The target is the protein component of ribonuclease P from Desulfobulbaceae.

Target sequence: MGRFAFAKAQRLRTNAEFARVYRLGRRLRGDNFALIVLPNGGEHSRLGISVQRKTGNAVRRNRIKRLVREAFRQNPSLLSTPSDLVCTVRPGIALDSLAALQAGMARLISG

Starting binder sequence: DKEEFFRLYDKILLTDDNPNEYLETVYRIAEKEAEKRSGKKSKELRRLAAELKDMIENRDDYTNVEFYDVLGDIKDVLEQ

A model of the two together, with the target as the first chain:
Amino acid sequence: MGRFAFAKAQRLRTNAEFARVYRLGRRLRGDNFALIVLPNGGEHSRLGISVQRKTGNAVRRNRIKRLVREAFRQNPSLLSTPSDLVCTVRPGIALDSLAALQAGMARLISG
Amino acid sequence: DKEEFFRLYDKILLTDDNPNEYLETVYRIAEKEAEKRSGKKSKELRRLAAELKDMIENRDDYTNVEFYDVLGDIKDVLEQ
């Protein structure tokens, strides 16, 4: 079963799902983005994305969401245990490449 | 008083739709807590409080999750 087959079905969608991760998860704060990680006891990790409005217009924010999803999808071993992950992106982020984002995420999680 | 911040933080996140009254209260707590501190922590709390104030004033421009993120950052500084 290919790892890409699960990526879109495995998203956090509701305010309640996000709020639970913010309440109970481990916060890993970087300069222009943060990761909040909460083991979910399930079979699959799930990803929620919040891009702050001041980061850019809707087109730019949607592109950032796509890059974050791709970074998560391309690195299935990023989290050792199935977890709900929230990635929040703040103004000032320089997302020049997928590789830079992946390195940043890995650094926060390993730190 | 940071303990009141923590109680209201949980209340805001648990109810998923909090009135501006709660948000204004945690904003004021963040400002007071910044005044009790110096250096990097004080500067960070002031920056985050100013961001929260701007978000409250422009509430229609932000999602609840964006508020959760700023509040979480404030909580992290207060826990240090």

Every structure and binding outcome here comes from computed predictions of the interface, and none has been tested by experiment.

Our starting binder is the baseline, and the first candidate gives it aspartate in place of Asn64, alanine in place of Val65, serine in place of Asp69 and glutamate in place of Asp73, all in helix 4. Asn64 grazes the target's Asn15, and Val65 rests on its Phe18 and Tyr22. Asp69 lies against target Tyr22, hydrogen-bonds to Gln52 and Thr88, and forms salt bridges with Arg27 and Arg90. Asp73 pairs with those arginines and Arg29. Predicted affinity falls sharply. No reliable pose emerges; trimming Val65 and Asp69 may be responsible, but no swap is isolated.

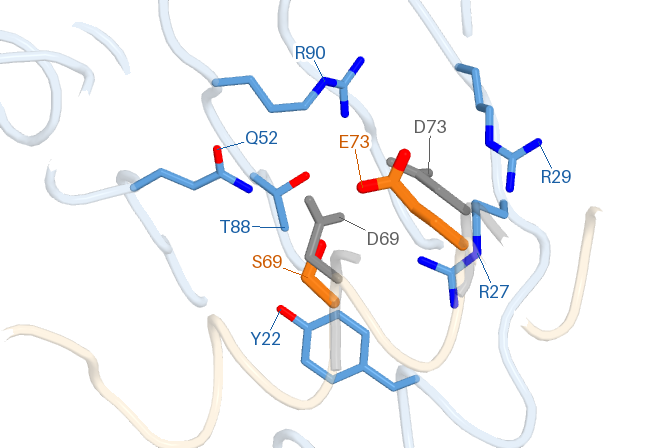
Serine in place of Asp69 and glutamate in place of Asp73 near target Tyr22, Arg27, Arg29 and Arg90, with old side chains gray, new ones orange and target residues blue. Here and below, any dashes link polar atoms that lie close in one sampled model; the description keeps to bonds found in a majority of the models.

Next come threonine in place of Asp16, glutamate in place of Tyr62, leucine in place of Tyr68 and glutamine in place of Asp69. Asp16 and Tyr62 sit in loops, the former against target Asn15, the latter just reaching Arg53 and Lys54. Tyr68 covers target Ala19 and Tyr22, beside Asp69's polar network. This candidate is predicted to bind far worse. Its placement is uncertain, plausibly because it gives up both an aromatic surface and a well-paired charge.

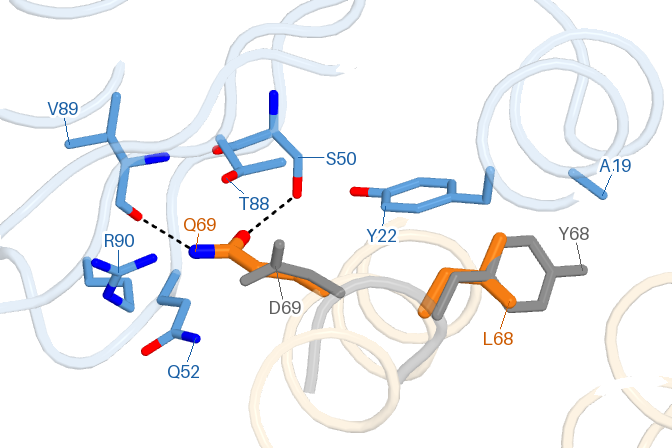
Glutamine in place of Asp69 and leucine in place of Tyr68, with target Ala19, Tyr22, Gln52, Thr88 and Arg90.

Now take glutamate in place of Leu14 and serine in place of Glu66. Leu14, in helix 1, leans on target Arg23, while Glu66, in helix 4, hydrogen-bonds to the backbone of target Arg53. Predicted binding is essentially unchanged, so we keep the baseline. Glu14 still touches Arg23 and adds a salt bridge, but Ser66 finds no lasting partner, and the binder loses its Asp61 bond to Arg53 and its Asp69 bridge to Arg90. Gains and losses may cancel.

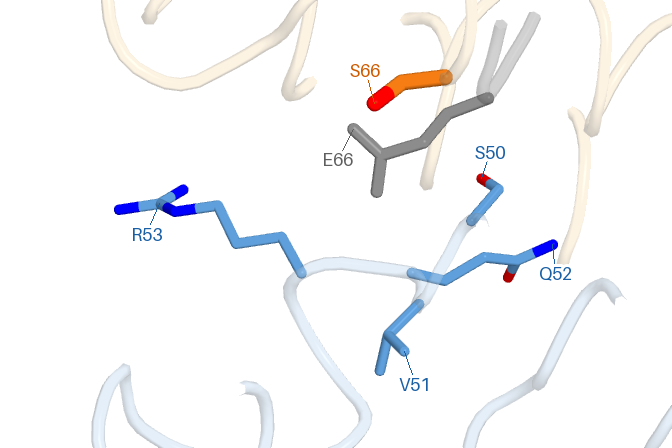
Serine in place of Glu66, beside target Ser50, Val51, Gln52 and Arg53.

The following candidate has glutamate in place of Asp54 and aspartate in place of Tyr62. Asp54, in helix 3, pairs with the target's Lys54, and Tyr62 skims that lysine and Arg53. The modelled interaction gets much weaker. There is no trustworthy pose, and such modest original contacts do not explain the drop, though both acidic replacements for Tyr62 have now accompanied large losses.

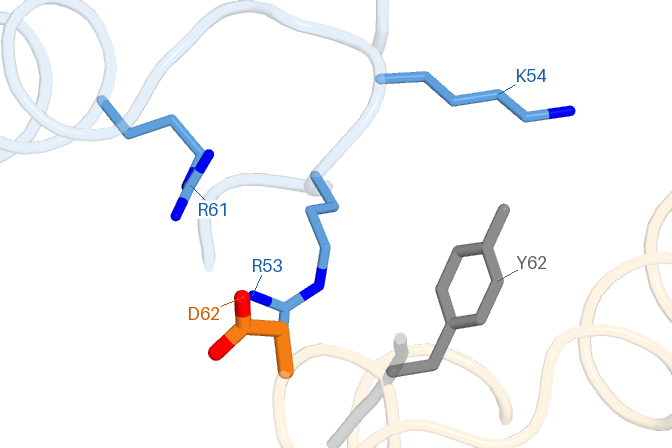
Aspartate in place of Tyr62, overlaid on the baseline's pose, near target Arg53, Lys54 and Arg61.

Consider asparagine in place of Asp16, threonine in place of Asn64, leucine in place of Glu66 and glutamate in place of Gly72. Asp16 and Asn64 border target Asn15, Glu66 holds the Arg53 backbone, and Gly72, in helix 4, only brushes target Arg27. Together the swaps are predicted to destabilize the complex severely. Without a dependable pose, we cannot say which does the damage.

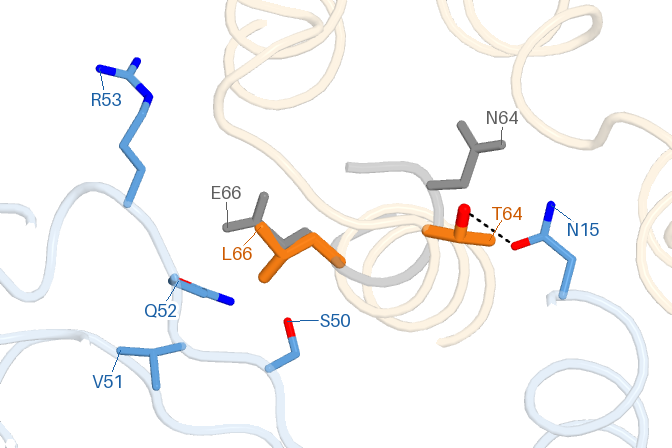
Leucine in place of Glu66 and threonine in place of Asn64, with target Asn15, Gln52 and Arg53.

Another combination puts methionine in place of Leu14, serine in place of Asp16, tyrosine in place of Glu66 and valine in place of Tyr68. The originals touch, respectively, the target's Arg23, Asn15, Arg53, and Ala19 with Tyr22. Predicted binding is greatly reduced. The binder again has no clear position. One possible contributor is valine, which is much smaller than tyrosine and less suited to a helix.

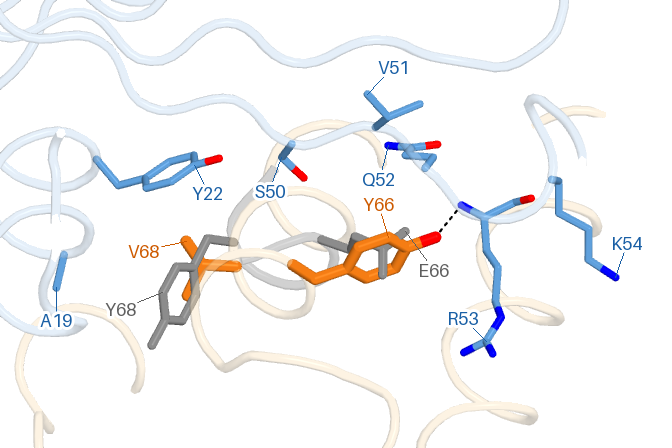
Tyrosine in place of Glu66 and valine in place of Tyr68, near target Ala19, Tyr22, Gln52 and Arg53.

What about lysine in place of Asn64 and glutamine in place of Gly72? The old residues make only glancing contact with target Asn15 and Arg27. The candidate is predicted to bind worse. Lys64 now rests on Asn15, and Gln72 meets Arg27 and hydrogen-bonds to the target's Tyr22 backbone. However, the binder's Asp69 loses its bonds to Arg27, Gln52 and Thr88, gaining one to Ser50. The new contacts seem not to repay that disturbance.

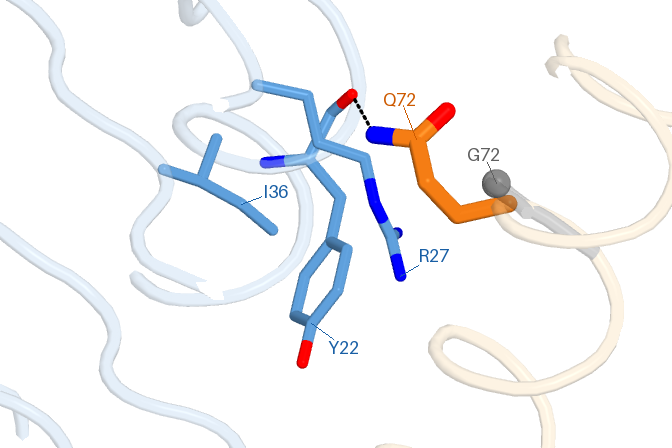
Glutamine in place of Gly72, with target Tyr22, Arg27 and Ile36.

We turn to aspartate in place of Glu66 and phenylalanine in place of Asp69, the residues that hold the target's Arg53 backbone and its site around Arg27, Thr88 and Arg90. Predicted affinity falls. The binder shifts: Phe69 lies across target Arg27, Leu28, Arg29, Ala34 and Ile36, while Asp66 takes over bonding to Gln52 and Thr88. Helix 1 loses contacts with target Ala19, Tyr22 and Arg23. The ring probably cannot fill the aspartate's polar role and settles elsewhere at a cost.

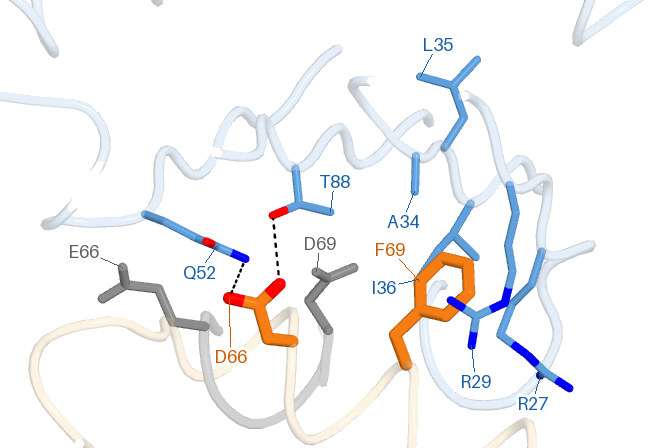
Phenylalanine in place of Asp69 and aspartate in place of Glu66, among target Arg27, Arg29, Ala34, Ile36, Gln52 and Thr88.

Then we have serine in place of Asn64, which skirts target Asn15, and tryptophan in place of Tyr68, which sits on target Ala19 and Tyr22. The modelled interaction gets weaker. Ser64 remains peripheral, and Trp68 extends its coverage to Asn15 and Phe18. Although some hydrogen bonds form elsewhere, the binder's Leu13, Glu66 and Asp69 lose their contacts with Ala19, Arg53 and Arg27, respectively. The larger ring may be displacing its neighbours.

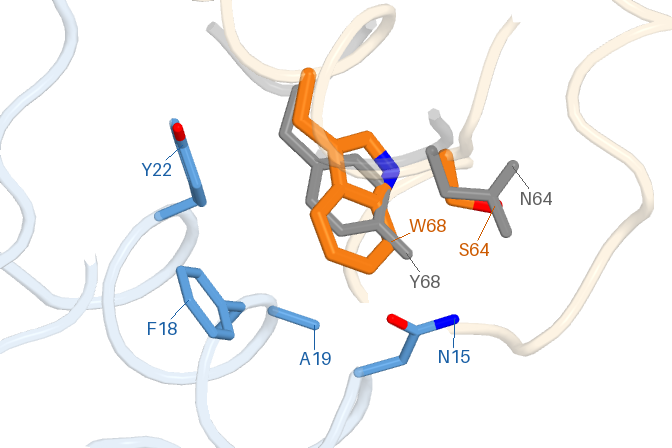
Tryptophan in place of Tyr68 and serine in place of Asn64, against target Asn15, Phe18, Ala19 and Tyr22.

Here is leucine in place of Glu51, a helix 3 residue at the fringe of target Gln52, with tryptophan in place of Thr63, a loop residue with no persistent partner. Predicted binding is reduced. Leu51 only grazes target Gln52 and Lys54, and Trp63 settles on Ser50. These contacts offer no clear explanation, though removing an acid near so basic a surface could matter.

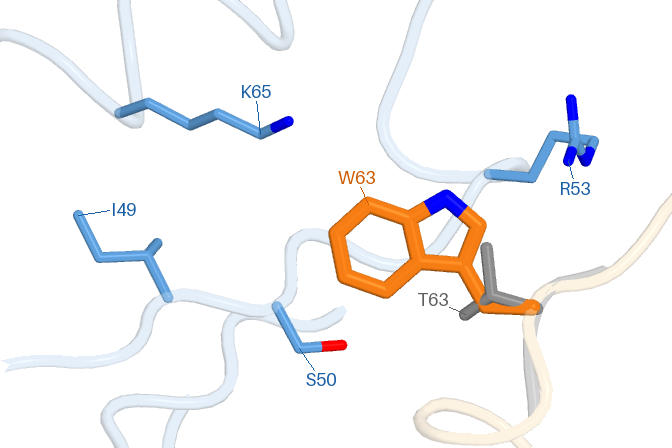
Tryptophan in place of Thr63, near target Ile49, Ser50, Arg53 and Lys65.

This candidate carries lysine in place of Leu13, phenylalanine in place of Leu14, serine in place of Asp16 and glutamate in place of Asp61. Leu13 nestles against target Ala19, Tyr22 and Arg23, Leu14 against Arg23, and Asp16 against Asn15. Asp61, in a loop, bonds through its backbone to target Arg53. Predicted affinity drops steeply. No convincing pose is found; a positive lysine in a nonpolar contact beside an arginine is one suspect.

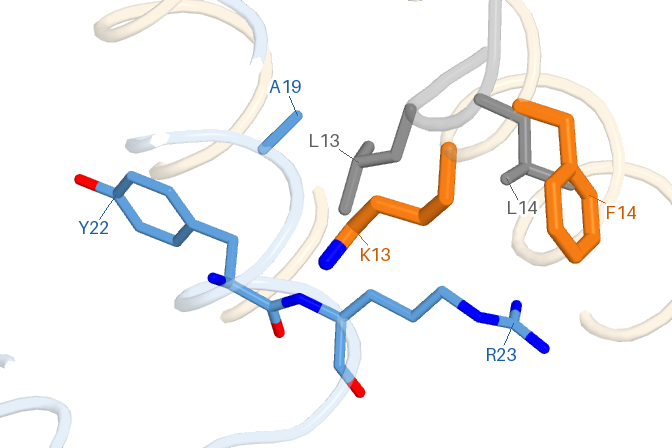
Lysine in place of Leu13 and phenylalanine in place of Leu14, facing target Ala19, Tyr22 and Arg23.

Serine in place of Glu66 returns, now with asparagine in place of Asp73. Glu66 binds the target's Arg53 backbone, and Asp73 pairs with its Arg27, Arg29 and Arg90. The pair is predicted to destabilize the complex. Ser66 again lacks a partner, the binder's Asp61 again releases Arg53, and Asn73 keeps only a hydrogen bond to Arg27. Since Ser66 was tolerated alongside Glu14, the missing charge at 73 is the likelier cause.

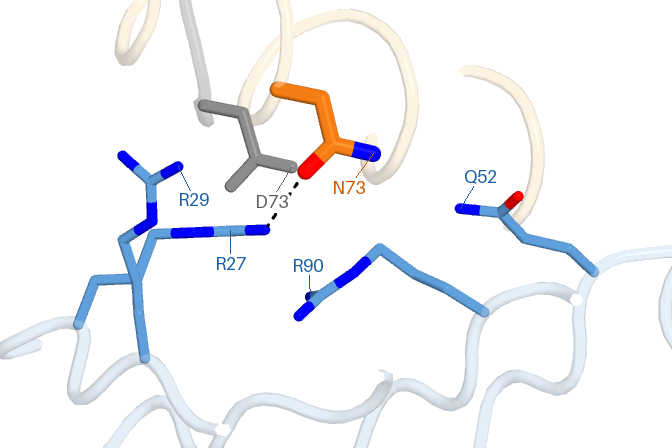
Asparagine in place of Asp73, with target Arg27, Arg29, Gln52 and Arg90.

Now combine methionine in place of Leu13, glutamine in place of Arg47, lysine in place of Asp61 and glutamate in place of Asp73. Leu13 touches target Ala19, Tyr22 and Arg23, and Arg47, in helix 3, lies near the like-charged target Arg29. Asp61's backbone holds Arg53, and Asp73 faces the arginine cluster. Predicted affinity rises, and all these swaps enter the new baseline. Met13 and Lys61 preserve the old contacts, Glu73 bridges Arg27 and Arg29 while touching Arg90, and Gln47 has no stable contact. Relief of charge repulsion may help, though the credit cannot be divided.

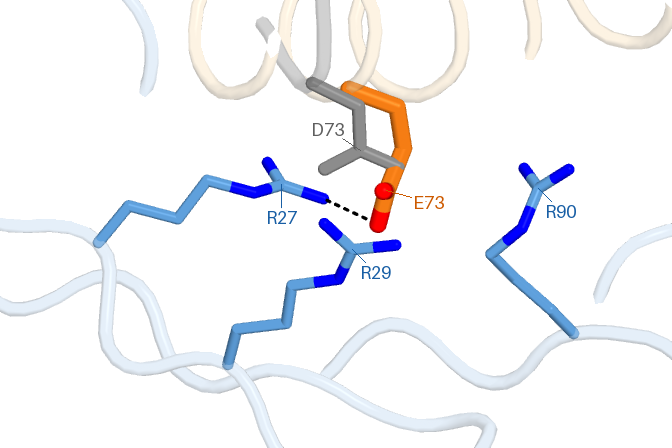
Glutamate in place of Asp73, facing target Arg27, Arg29 and Arg90.

To that baseline we add glutamate in place of Lys32 and threonine in place of Asp76. Lys32, in helix 2, has no regular target contact, while Asp76, in helix 4, currently pairs with target Arg29. The modelled interaction gets stronger, and both swaps carry forward. Thr76 rests against Arg29, Glu32 stays out of contact, and the binder's Tyr62 gains a hydrogen bond to target Lys54. A more negative overall charge may suit this basic target, but the contacts leave the reason open.

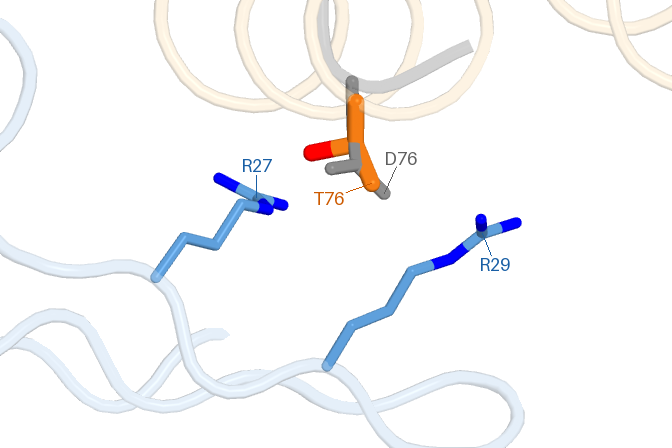
Threonine in place of Asp76, beside target Arg27 and Arg29.

Next is leucine in place of Asn18, a loop residue without a steady target partner, and asparagine in place of Gly72, which just reaches target Arg27. This candidate is predicted to bind better and becomes the baseline. Leu18 makes no lasting contact, but Asn72 lies against target Tyr22 and hydrogen-bonds to its backbone and to Arg27. The binder's Tyr68 also reaches Asn15 and Phe18, and Glu73 bridges Arg90. Asparagine may fit where the longer glutamine and glutamate did not, although their accompanying swaps differed.

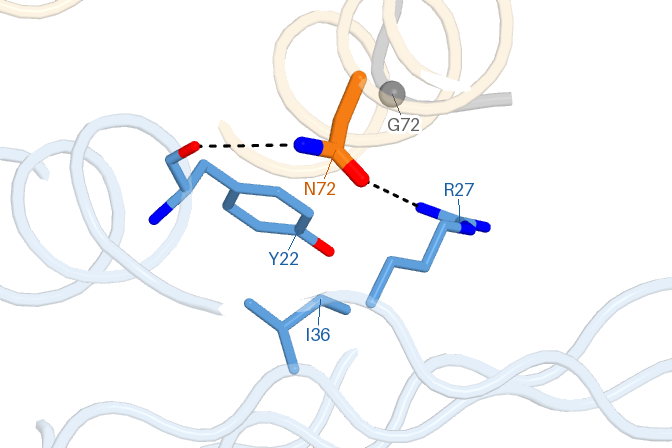
Asparagine in place of Gly72, with target Tyr22, Arg27 and Ile36.

We then try glutamate in place of Met13 and phenylalanine in place of Glu51. Met13 covers target Ala19, Tyr22 and Arg23, and Glu51 by now hydrogen-bonds to target Gln52 and pairs with Arg90. Predicted binding is sharply reduced, so the baseline stands. Glu13 forms salt bridges with target Arg20 and Arg23 but leaves Ala19 and Tyr22, and the binder's Asp10 and Leu14 lose their packing on Arg23. Phe51 merely rests on Gln52. The new charge pairs apparently cannot replace the lost packing and polar bonds.

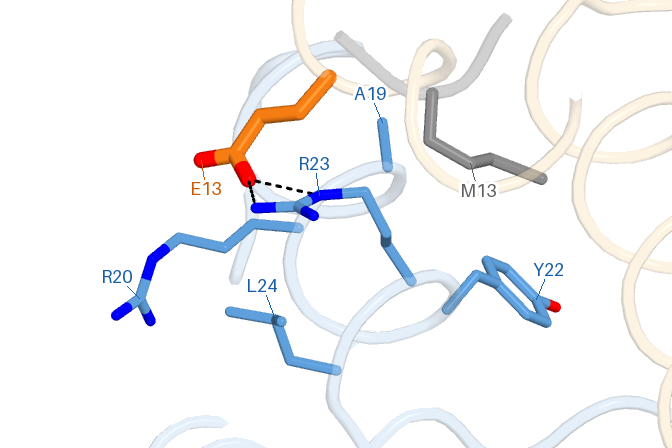
Glutamate in place of Met13, near target Ala19, Arg20, Tyr22 and Arg23.

The best design therefore carries Met13, Leu18, Glu32, Gln47, Lys61, Asn72, Glu73 and Thr76. It has a confidently modelled interface and is predicted to bind far better than the start.

Final binder sequence: DKEEFFRLYDKIMLTDDLPNEYLETVYRIAEEEAEKRSGKKSKELRQLAAELKDMIENRDKYTNVEFYDVLNEIKTVLEQ

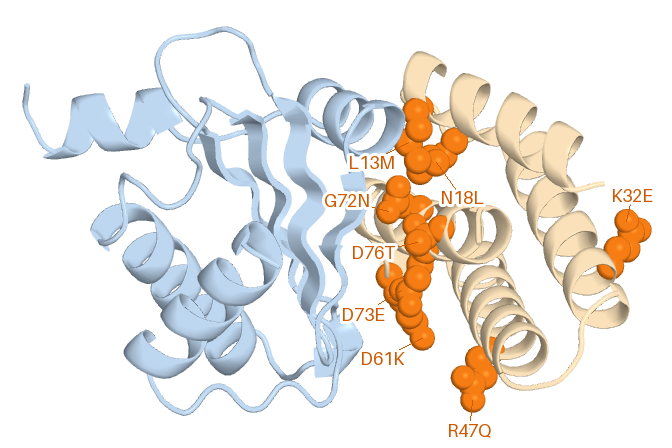
The whole final complex, with the target pale blue, the binder pale orange and side chains that differ from the start as orange spheres.

So what does this target want? On its helix bearing Phe18, Ala19, Tyr22 and Arg23, the predictions favor uncharged packing: methionine or leucine at binder position 13, valine at 65 and tyrosine at 68. The binder's Tyr9 and a compact amide at 72 add hydrogen bonds to the target's Tyr22 backbone.

Around target Arg27, Arg29 and Arg90, they favor acids: aspartate at binder position 69, which also bonds to Thr88, an acid at 73, and glutamates at 44 and 51. Position 47 seems better neutral, and 76 needs no charge. At the edges, the binder's Asp10 pairs with target Arg23 and its Asp54 with target Lys54, while binder positions 61 and 66 hold Arg53.

Because swaps came in groups, the cautions are inferences too. The predictions argue against replacing the binder's Asp69 or Tyr68, charging position 13, or removing the acid at 51 or 73, and they suggest care with its Asp16, Tyr62 and Asn64. They favor new contacts that leave the existing network intact.